Designing an antibody Fv against an ArsR family regulator

The target is an ArsR family transcriptional regulator from the TACK group of archaea. The site is mostly helical, with strands and loops at its edges, and mixes charged and hydrophobic side chains.

Target sequence: MSNSFLENPENEIEVLMGDIVRVLGLLLGRLWLSELCSEVSAFRTSLGRPQDFSEKDLKNAIKRLEDLKIVSVEEGLRATFGAPEQDFLVGLNVAVPIIEFLSKDEDVKRYRLLLKGS

Starting antibody: VH: EVQLVESGGGLVQPGGSLRLSCAASGFTVKRSNMHWVRQAPGKGLEWVAYIYALMSTIDYADSVKGRFTISADTSKNTAYLQMNSLRAEDTAVYYCAREGDASPDVLGIYLEYWGQGTLVTVSS VL: DIQMTQSPSSLSASVGDRVTITCRASQDISSYLAWYQQKPGKAPKLLIYSASTLQSGVPSRFSGSGSGTDFTLTISSLQPEDFATYYCQQGYSPHLTFGQGTKVEIK

Predicted complex (target, then binder):
């Protein structure tokens, strides 16, 4: 299976798809959409990259990843300090090609170093 | 078997309203990108709108923004196009379509399944 | 919006002829282009996606090529059932746009 958006993205949505996969792989494999938006922004910022995406862009990228069977999306209630809030749980579907890619990925390696050095 | 059946077309006066339905079978509307595409008599295809109902992702062509509303009732597996403030130039056959799924080497948007279309005529 | 320009707007050809239709995008769209066939009174039918990938069930006489801004649909040996109008469509942006169409008439 070729996942060309990870190495050779053609547009901003494909760049964002790659960022989502990297963040999910780094951070437990499952995140709420609201958390994922924040974590992708932090990932880009830590690597010195623009945070110029909308929530619509993020959702478009997630849809494409779901079509590829790389992520799964489920509705749910996220715990808050107040009432639980409706949200979407985005989970990375574990597959050998994705795990192998992430183990060699330079962005993932660099971000891990930044997290440890903090 | 994937099927899409449009309904709700008809004759309406300018300024009027009409709601189109797209009943789907063989797949789940909730998790699909659903589109409306129209074709004026003797003219080409014009994209109108899409919806991804699960996360409420919606967009419209500039020509219909503010007048048309796309929606879905996931319990009925049906997409809708509410058309308000209709104009003569909205006269067209309206098709609903489902995007083909992305695959490892196919990330562009394409419309794999189409309904038969429903005619909307806006005339005095 | 990305403009798609088809050429020619119409053509006449005989059974067995090689037919070529071109489509030009107003910006680089990678290979994110689809081709549709539409017969009178019918819905469009997908022929080709990703510029060159043939949809299941479409005869192998249809082929597509190109990337970037210039794309071509070729029918290698025109058949009577290929009388139709053909549309290209960019799928690079969610705001989909179509070419104006090419009507193929069989003499």
């Amino acid at each position: 299976m070729s996942n060309s958006f990870l190495e050779n993205p053609e547009n901003e949505i494909e760049v964002l798809m790659g960022d989502i996969v990297r963040v999910l792989g780094l951070l437990l494999g499952r995140l709420w959409l609201s958390e994922l938006c924040s974590e992708v922004s932090a990932f880009r910022t830590s690597l010195g990259r623009p945070q110029d995406f909308s929530e619509k862009d993020l959702k478009n990228a997630i849809k494409r990843l779901e079509d590829l069977k790389i992520v799964s999306v489920e509705e749910g209630l996220r715990a808050t300090f107040g009432a639980p809030e409706q949200d979407f749980l985005v989970g990375l579907n574990v597959a050998v090609p994705i795990i192998e890619f992430l183990s060699k990925d330079e962005d993932v390696k660099r971000y891990r170093l930044l997290l440890k050095g903090s | 078997e994937v099927q899409l059946v449009e309904s709700g077309g008809g004759l309406v006066q300018p300024g009027g309203s009409l709601r189109l339905s797209c009943a789907a079978s063989g797949f789940t509307v909730k998790r699909s990108n659903m589109h409306w595409v129209r074709q004026a008599p003797g003219k080409g295809l014009e994209w109108v709108a899409y919806i991804y109902a699960l996360m409420s992702t919606i967009d419209y062509a500039d020509s219909v923004k503010g007048r048309f509303t796309i929606s879905a009732d996931t319990s009925k597996n049906t997409a809708y196009l509410q058309m308000n403030s209709l104009r003569a130039e909205d006269t067209a056959v309206y098709y609903c379509a489902r995007e083909g799924d992305a695959s490892p080497d196919v990330l562009g948007i394409y419309l794999e399944y189409w309904g038969q279309g429903t005619l909307v005529t806006v005339s005095s | 919006d990305i403009q798609m320009t088809q050429s020619p707007s119409s053509l006449s050809a005989s059974v067995g002829d090689r037919v070529t239709i071109t489509c030009r995008a107003s910006q680089d769209i990678s290979s994110y282009l689809a081709w549709y066939q539409q017969k009178p009174g019918k819905a469009p039918k997908l022929l080709i996606y990703s510029a060159s990938t043939l949809q299941s069930g479409v005869p192998s006489r249809f082929s597509g090529s190109g990337s970037g801004t210039d794309f071509t649909l070729t029918i290698s040996s025109l058949q009577p059932e290929d009388f139709a109008t053909y549309y290209c469509q960019q799928g690079y942006s969610p705001h989909l746009t179509f070419g104006q169409g090419t009507k193929v008439e069989i003499k």

Antibody residues are labelled VH or VL, and numbering runs sequentially along each chain rather than following an antibody scheme. All structures and binding outcomes here are computed predictions, not experimental measurements.

At the start, CDR-H1 forms salt bridges with target E66 and E75, while CDR-H2 lies against the helix bearing target K56, K59 and K63. CDR-H3 meets target D67 and L68, and VL faces target E10, N11 and E14. Each mutant is made from, and compared with, the best design so far, called the incumbent.

1. What does VH Y52S + VH L107Y + VL S30Y do? Result: it comes out far behind in the prediction. In the incumbent, VH Y52 rests on target K63, VH L107 on target E14 and L68, and VL S30 hydrogen-bonds to target E10. The mutant cannot be placed reliably, so its contacts offer no explanation.

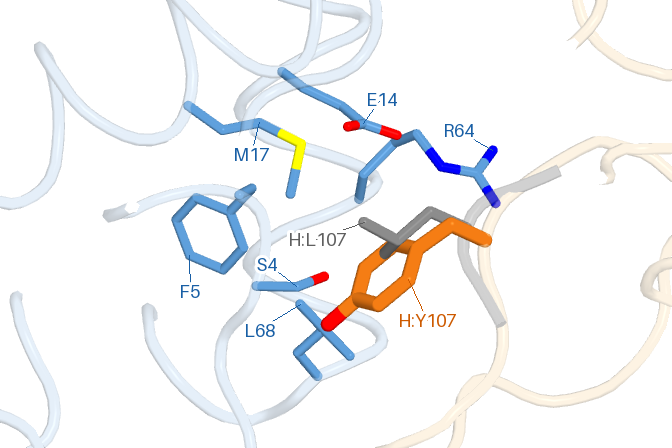
VH L107Y laid onto the incumbent's pose, with the old side chain gray, the new one orange, and target residues including E14, R64 and L68 blue. Throughout, dashed lines are the polar contacts of just the one model drawn; only those that persist from model to model count as bonds in the text.

2. How does VH R31Y + L54M + S103Y + I109D fare? Result: the prediction puts it far behind, with no dependable binding position. Tyrosine cannot reproduce the salt bridge from VH R31 to target E66, one possible cost among replacements spanning all three VH loops.

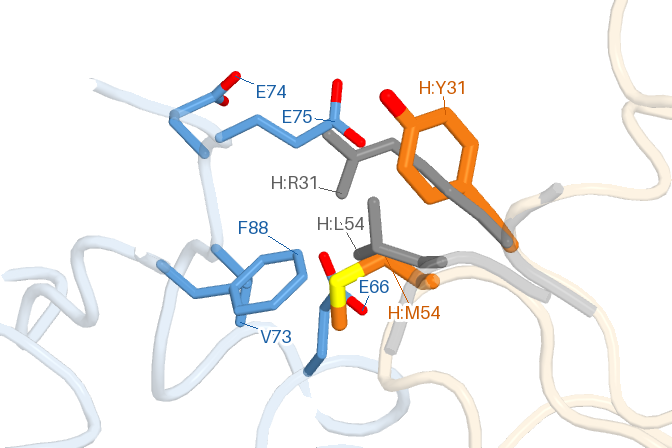
VH L54M and R31Y overlaid on the incumbent's pose, near target E66, V73, E75 and F88.

3. What about VH Y52F, in CDR-H2? Result: it comes out ahead in the prediction and becomes the incumbent. The ring still lies against target K63 but gives up its hydrogen bond to target E66, while VL Y92 gains one to the backbone of target E10. The hydroxyl appears dispensable here.

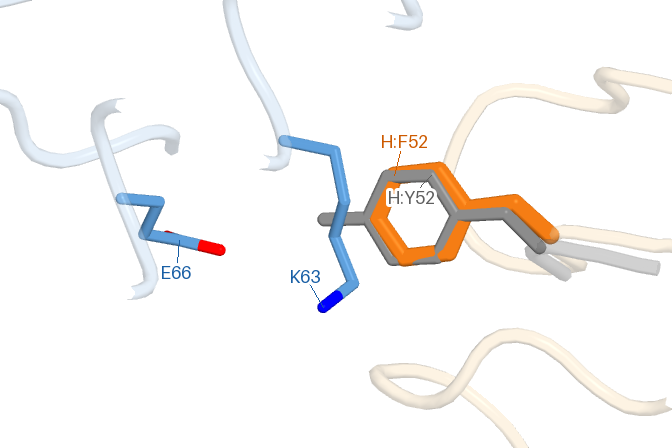
VH Y52F beside target K63 and E66.

4. Where does VH R31F + L54F + M55F + I58T land? Result: far behind in the prediction. No trustworthy complex emerges. The charge that paired VH R31 with target E66 is gone, and adjacent new rings may crowd the surface around target F88, but neither effect is isolated.

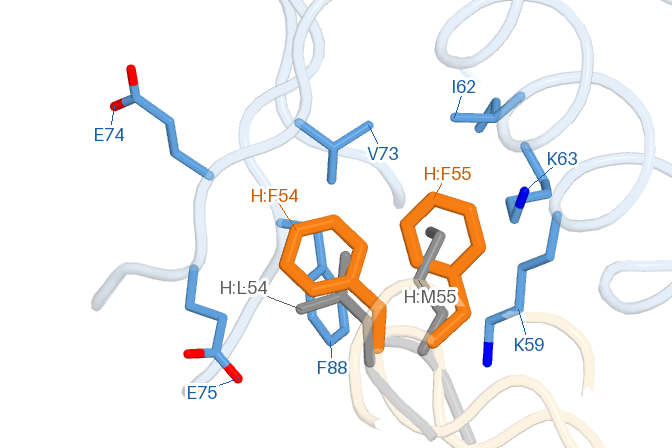
VH M55F and L54F superimposed on the incumbent's pose, near target K59, I62, V73 and F88.

5. What follows from VH F52W + I58T + D101N + V106R? Result: this mutant comes out ahead in the prediction, and all four replacements carry forward. The broader VH W52 ring extends its packing from target K63 to K59 and I62. In CDR-H3, VH N101 stays against target D67 without the former like-charge repulsion. Either could help. VH T58 keeps the backbone hydrogen bond to target K56, and VH R106, like the valine, makes no lasting contact.

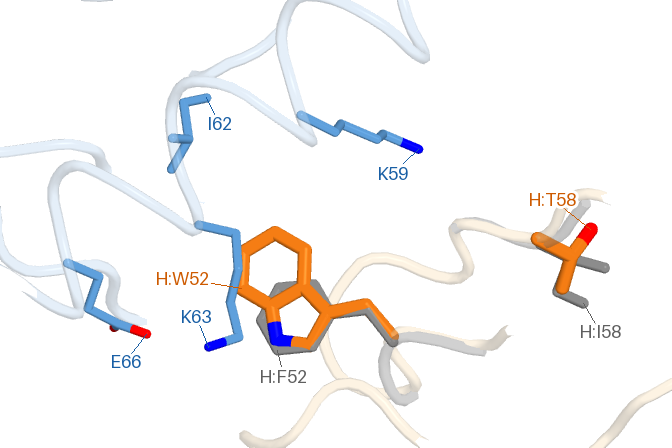
VH F52W and I58T with target K59, I62, K63 and E66.

6. How does VL Y32E, in CDR-L1, compare? Result: it falls far behind in the prediction. The tyrosine lies against target E10 and E14 and hydrogen-bonds to the latter. Glutamate finds a hydrogen bond to target N11 but brings negative charge beside both acids, probably adding repulsion to the loss of packing.

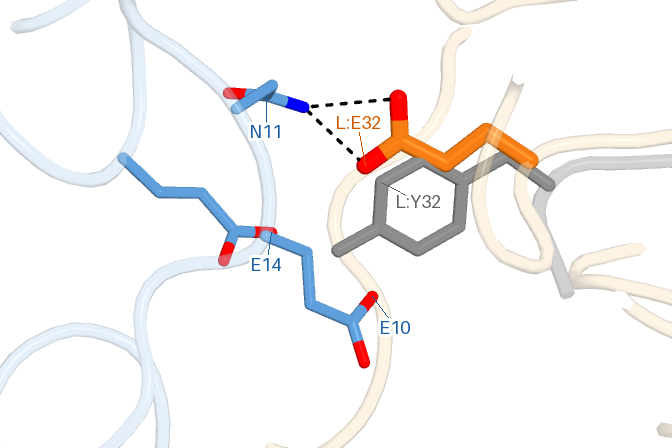
VL Y32E among target E10, N11 and E14.

7. And the opposite charge, VL Y32K? Result: this too comes out far behind in the prediction. Lysine forms salt bridges with target E10 and E14, but the ring's packing disappears and VH A102 loses its backbone hydrogen bond to target D67. Since both charges do poorly, the tyrosine's shape and hydrogen bonding seem to matter more than charge matching.

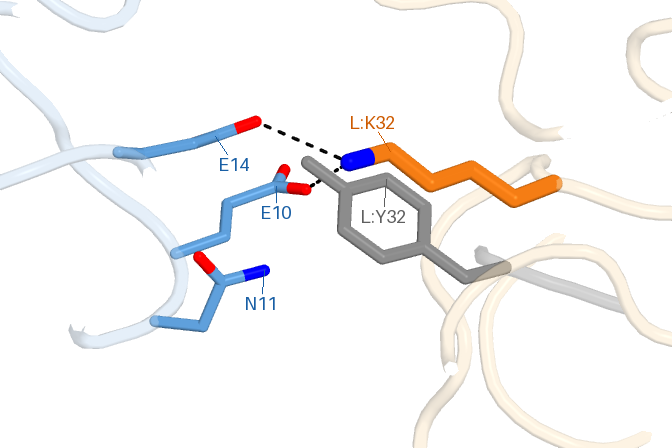
VL Y32K among target E10, N11 and E14.

8. What does VH M55F do alone? Result: the prediction places it far behind. The ring keeps methionine's contacts with target L33, K59, I62 and F88 and adds target V73. However, the backbone hydrogen bond to target K59 goes, and VH L54 leaves target E75, suggesting that this version of CDR-H2 accommodates the ring poorly.

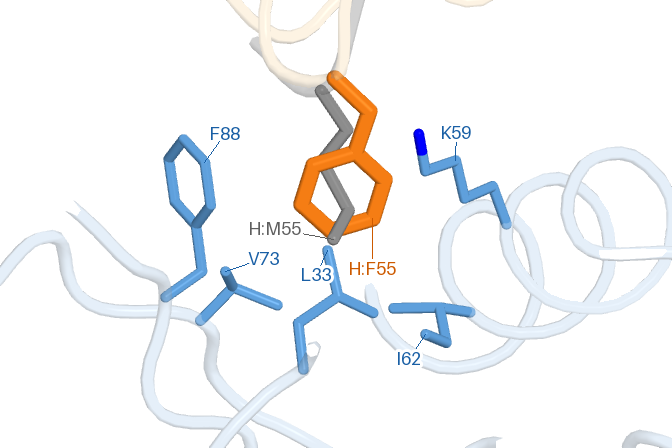
VH M55F with target L33, K59, I62, V73 and F88.

9. How about VH W52Y + VH M55F + VL Y32K? Result: it finishes far behind in the prediction. VH Y52 covers less of the helix than tryptophan but hydrogen-bonds to target E66, and VH F55 retains the backbone bond to target K59. VL K32 trades ring packing for a salt bridge with target E14. That replacement is costly alone, making it a likely contributor.

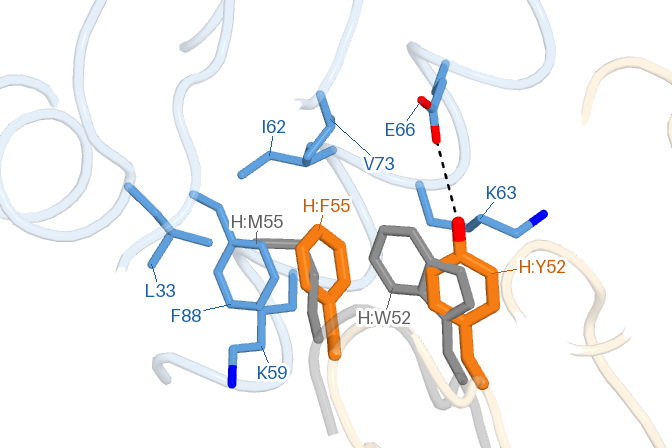
VH M55F and W52Y near target K59, K63, E66 and F88.

10. What comes of VH G100K + VH N101S + VL S30F? Result: it comes out about level in the prediction, so the incumbent stays. VH position 100 still has no steady partner, VH S101 only grazes target D67, and VL F30 rests on target E10 as serine does. These positions look tolerant, although opposing effects could cancel.

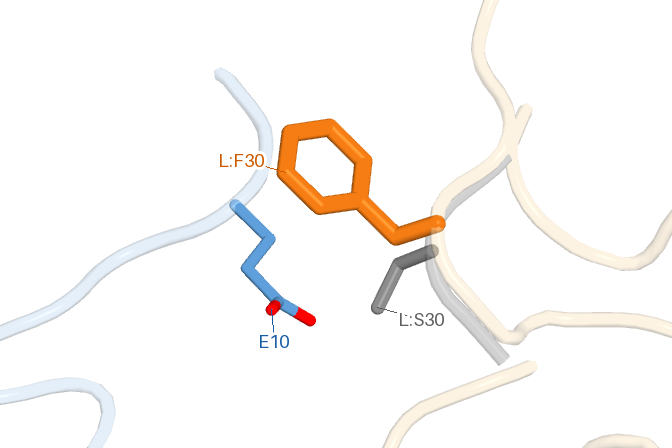
VL S30F beside target E10.

11. Where does VH W52Y + M55F + S103T finish? Result: ahead in the prediction, making it the new incumbent. VH F55 adds target V73 to methionine's contacts while keeping the backbone bond to target K59. VH Y52 packs only against target K63, VH T103 brushes target L68 as serine does, and VH N101 gains a hydrogen bond to target K63. The contrast with mutant 8 suggests that a smaller ring at VH 52 leaves room for phenylalanine, though the threonine's share is unresolved.

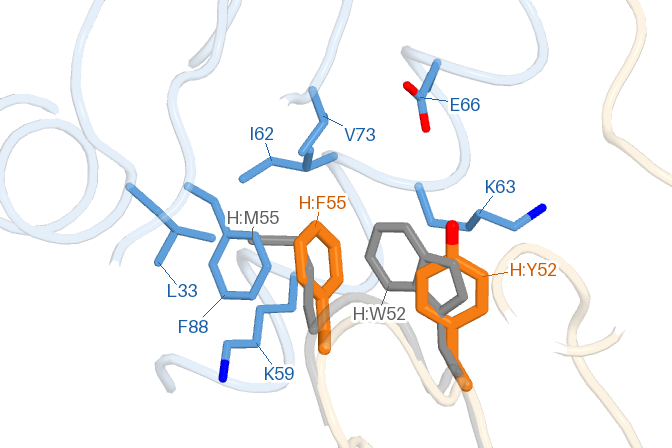
VH M55F and W52Y with target L33, I62, K63, V73 and F88.

12. What happens with VH Y52F + L54V + F55Y + A102Y? Result: it comes out far behind in the prediction, and its placement is uncertain. The small VH A102 sits against target R64, D67 and L68, where tyrosine may not fit. A hydroxyl at VH 55 might also suit its largely hydrophobic surroundings poorly.

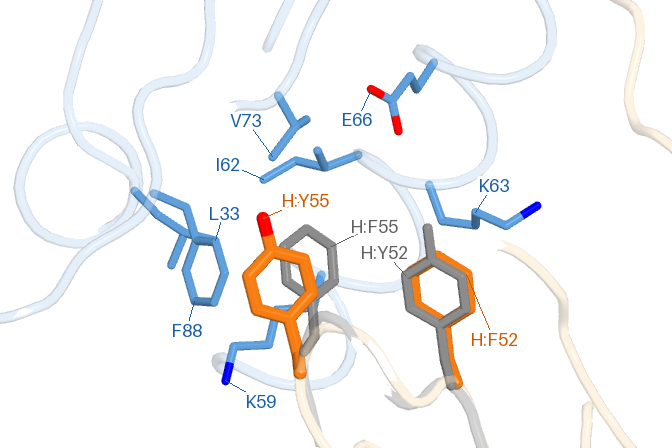
VH F55Y and Y52F laid onto the incumbent's pose, near target L33, I62, K63 and F88.

13. Does VH L107I, in CDR-H3, make a difference? Result: it comes out behind in the prediction. Leucine spans target E14 and L68, whereas isoleucine reaches only the former, and VL Y32 loses its packing too. The two side chains are equal in size, so the position of the branch probably matters.

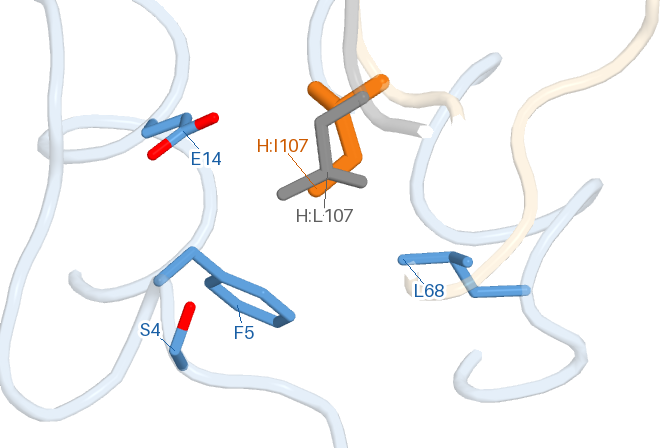
VH L107I with target S4, F5, E14 and L68.

14. What of VH P104T, in the same loop? Result: the prediction leaves it behind. Proline lies against target S2 and L68, while threonine only skims the latter. The salt bridge from VH E99 to target R64 and the hydrogen bond from VH N101 to target K63 also vanish, suggesting that proline holds the loop in shape.

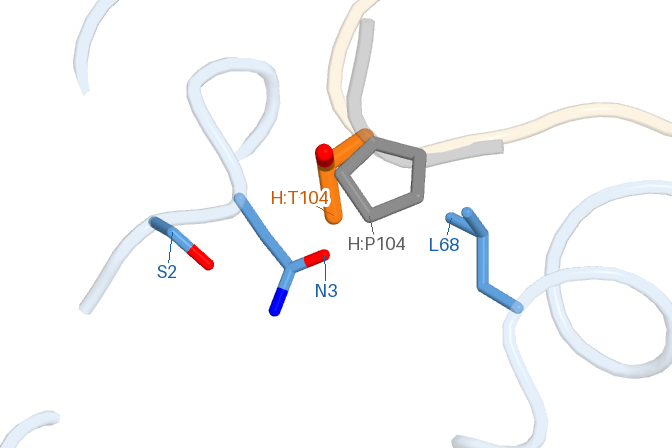
VH P104T near target S2, N3 and L68.

15. How does VH Y50W + VH D59G + VL Y32E perform? Result: it ends far behind in the prediction. VH W50 exchanges a hydrogen bond to target N60 for packing against target K56, and VH G59 gives up the salt bridge to that lysine. VL E32 again sits beside target E10 and E14, so the separate effects of the VH replacements remain unknown.

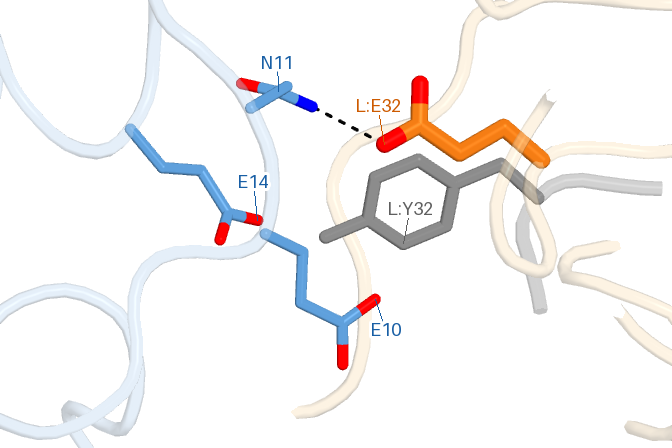
VL Y32E beside target E10, N11 and E14.

16. What does VH D59L + VH L107I + VL S30H yield? Result: a mutant far behind in the prediction. VH L59 cannot form the salt bridge with target K56, and VH I107 again misses target L68. VL H30 stays against target E10, hydrogen-bonding to its backbone. The deficit exceeds that of VH L107I alone, plausibly because of the lost salt bridge.

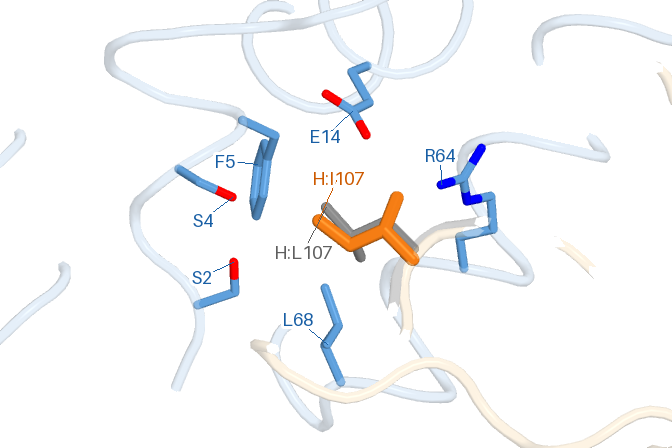
VH L107I near target E14, R64 and L68.

The best design is mutant 11, which comes out far ahead of the start in the prediction. It carries VH M55F + I58T + D101N + S103T + V106R, with VH 52 back at tyrosine, and its interface is modelled with confidence.

Final sequence: VH: EVQLVESGGGLVQPGGSLRLSCAASGFTVKRSNMHWVRQAPGKGLEWVAYIYALFSTTDYADSVKGRFTISADTSKNTAYLQMNSLRAEDTAVYYCAREGNATPDRLGIYLEYWGQGTLVTVSS VL: DIQMTQSPSSLSASVGDRVTITCRASQDISSYLAWYQQKPGKAPKLLIYSASTLQSGVPSRFSGSGSGTDFTLTISSLQPEDFATYYCQQGYSPHLTFGQGTKVEIK

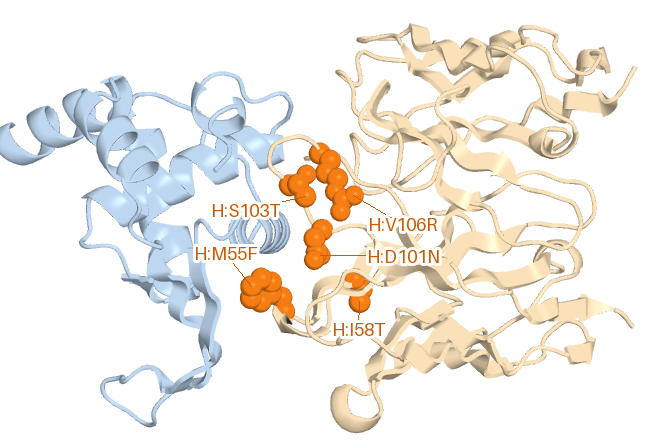
The final complex, with the target pale blue, the antibody pale orange, and side chains that differ from the start as orange spheres.

What does this target want from a binder? In CDR-H2, the predictions favor an aromatic ring at VH 52 against target K63, and a hydrophobic side chain at VH 55 among target L33, I62, V73 and F88. The best combination has tyrosine and phenylalanine there, alongside VH T103. In CDR-H3, they favor VH P104 and L107 against target L68. At VL 32, tyrosine is preferred against target E10 and E14.

Combined replacements give weaker support for a neutral residue at VH 101 beside target D67, a small one at VH 102, and the salt bridges from VH R31 to target E66 and VH D59 to target K56. The predictions argue against either charge at VL 32, isoleucine at VH 107, threonine at VH 104, and pairing VH F55 with VH W52.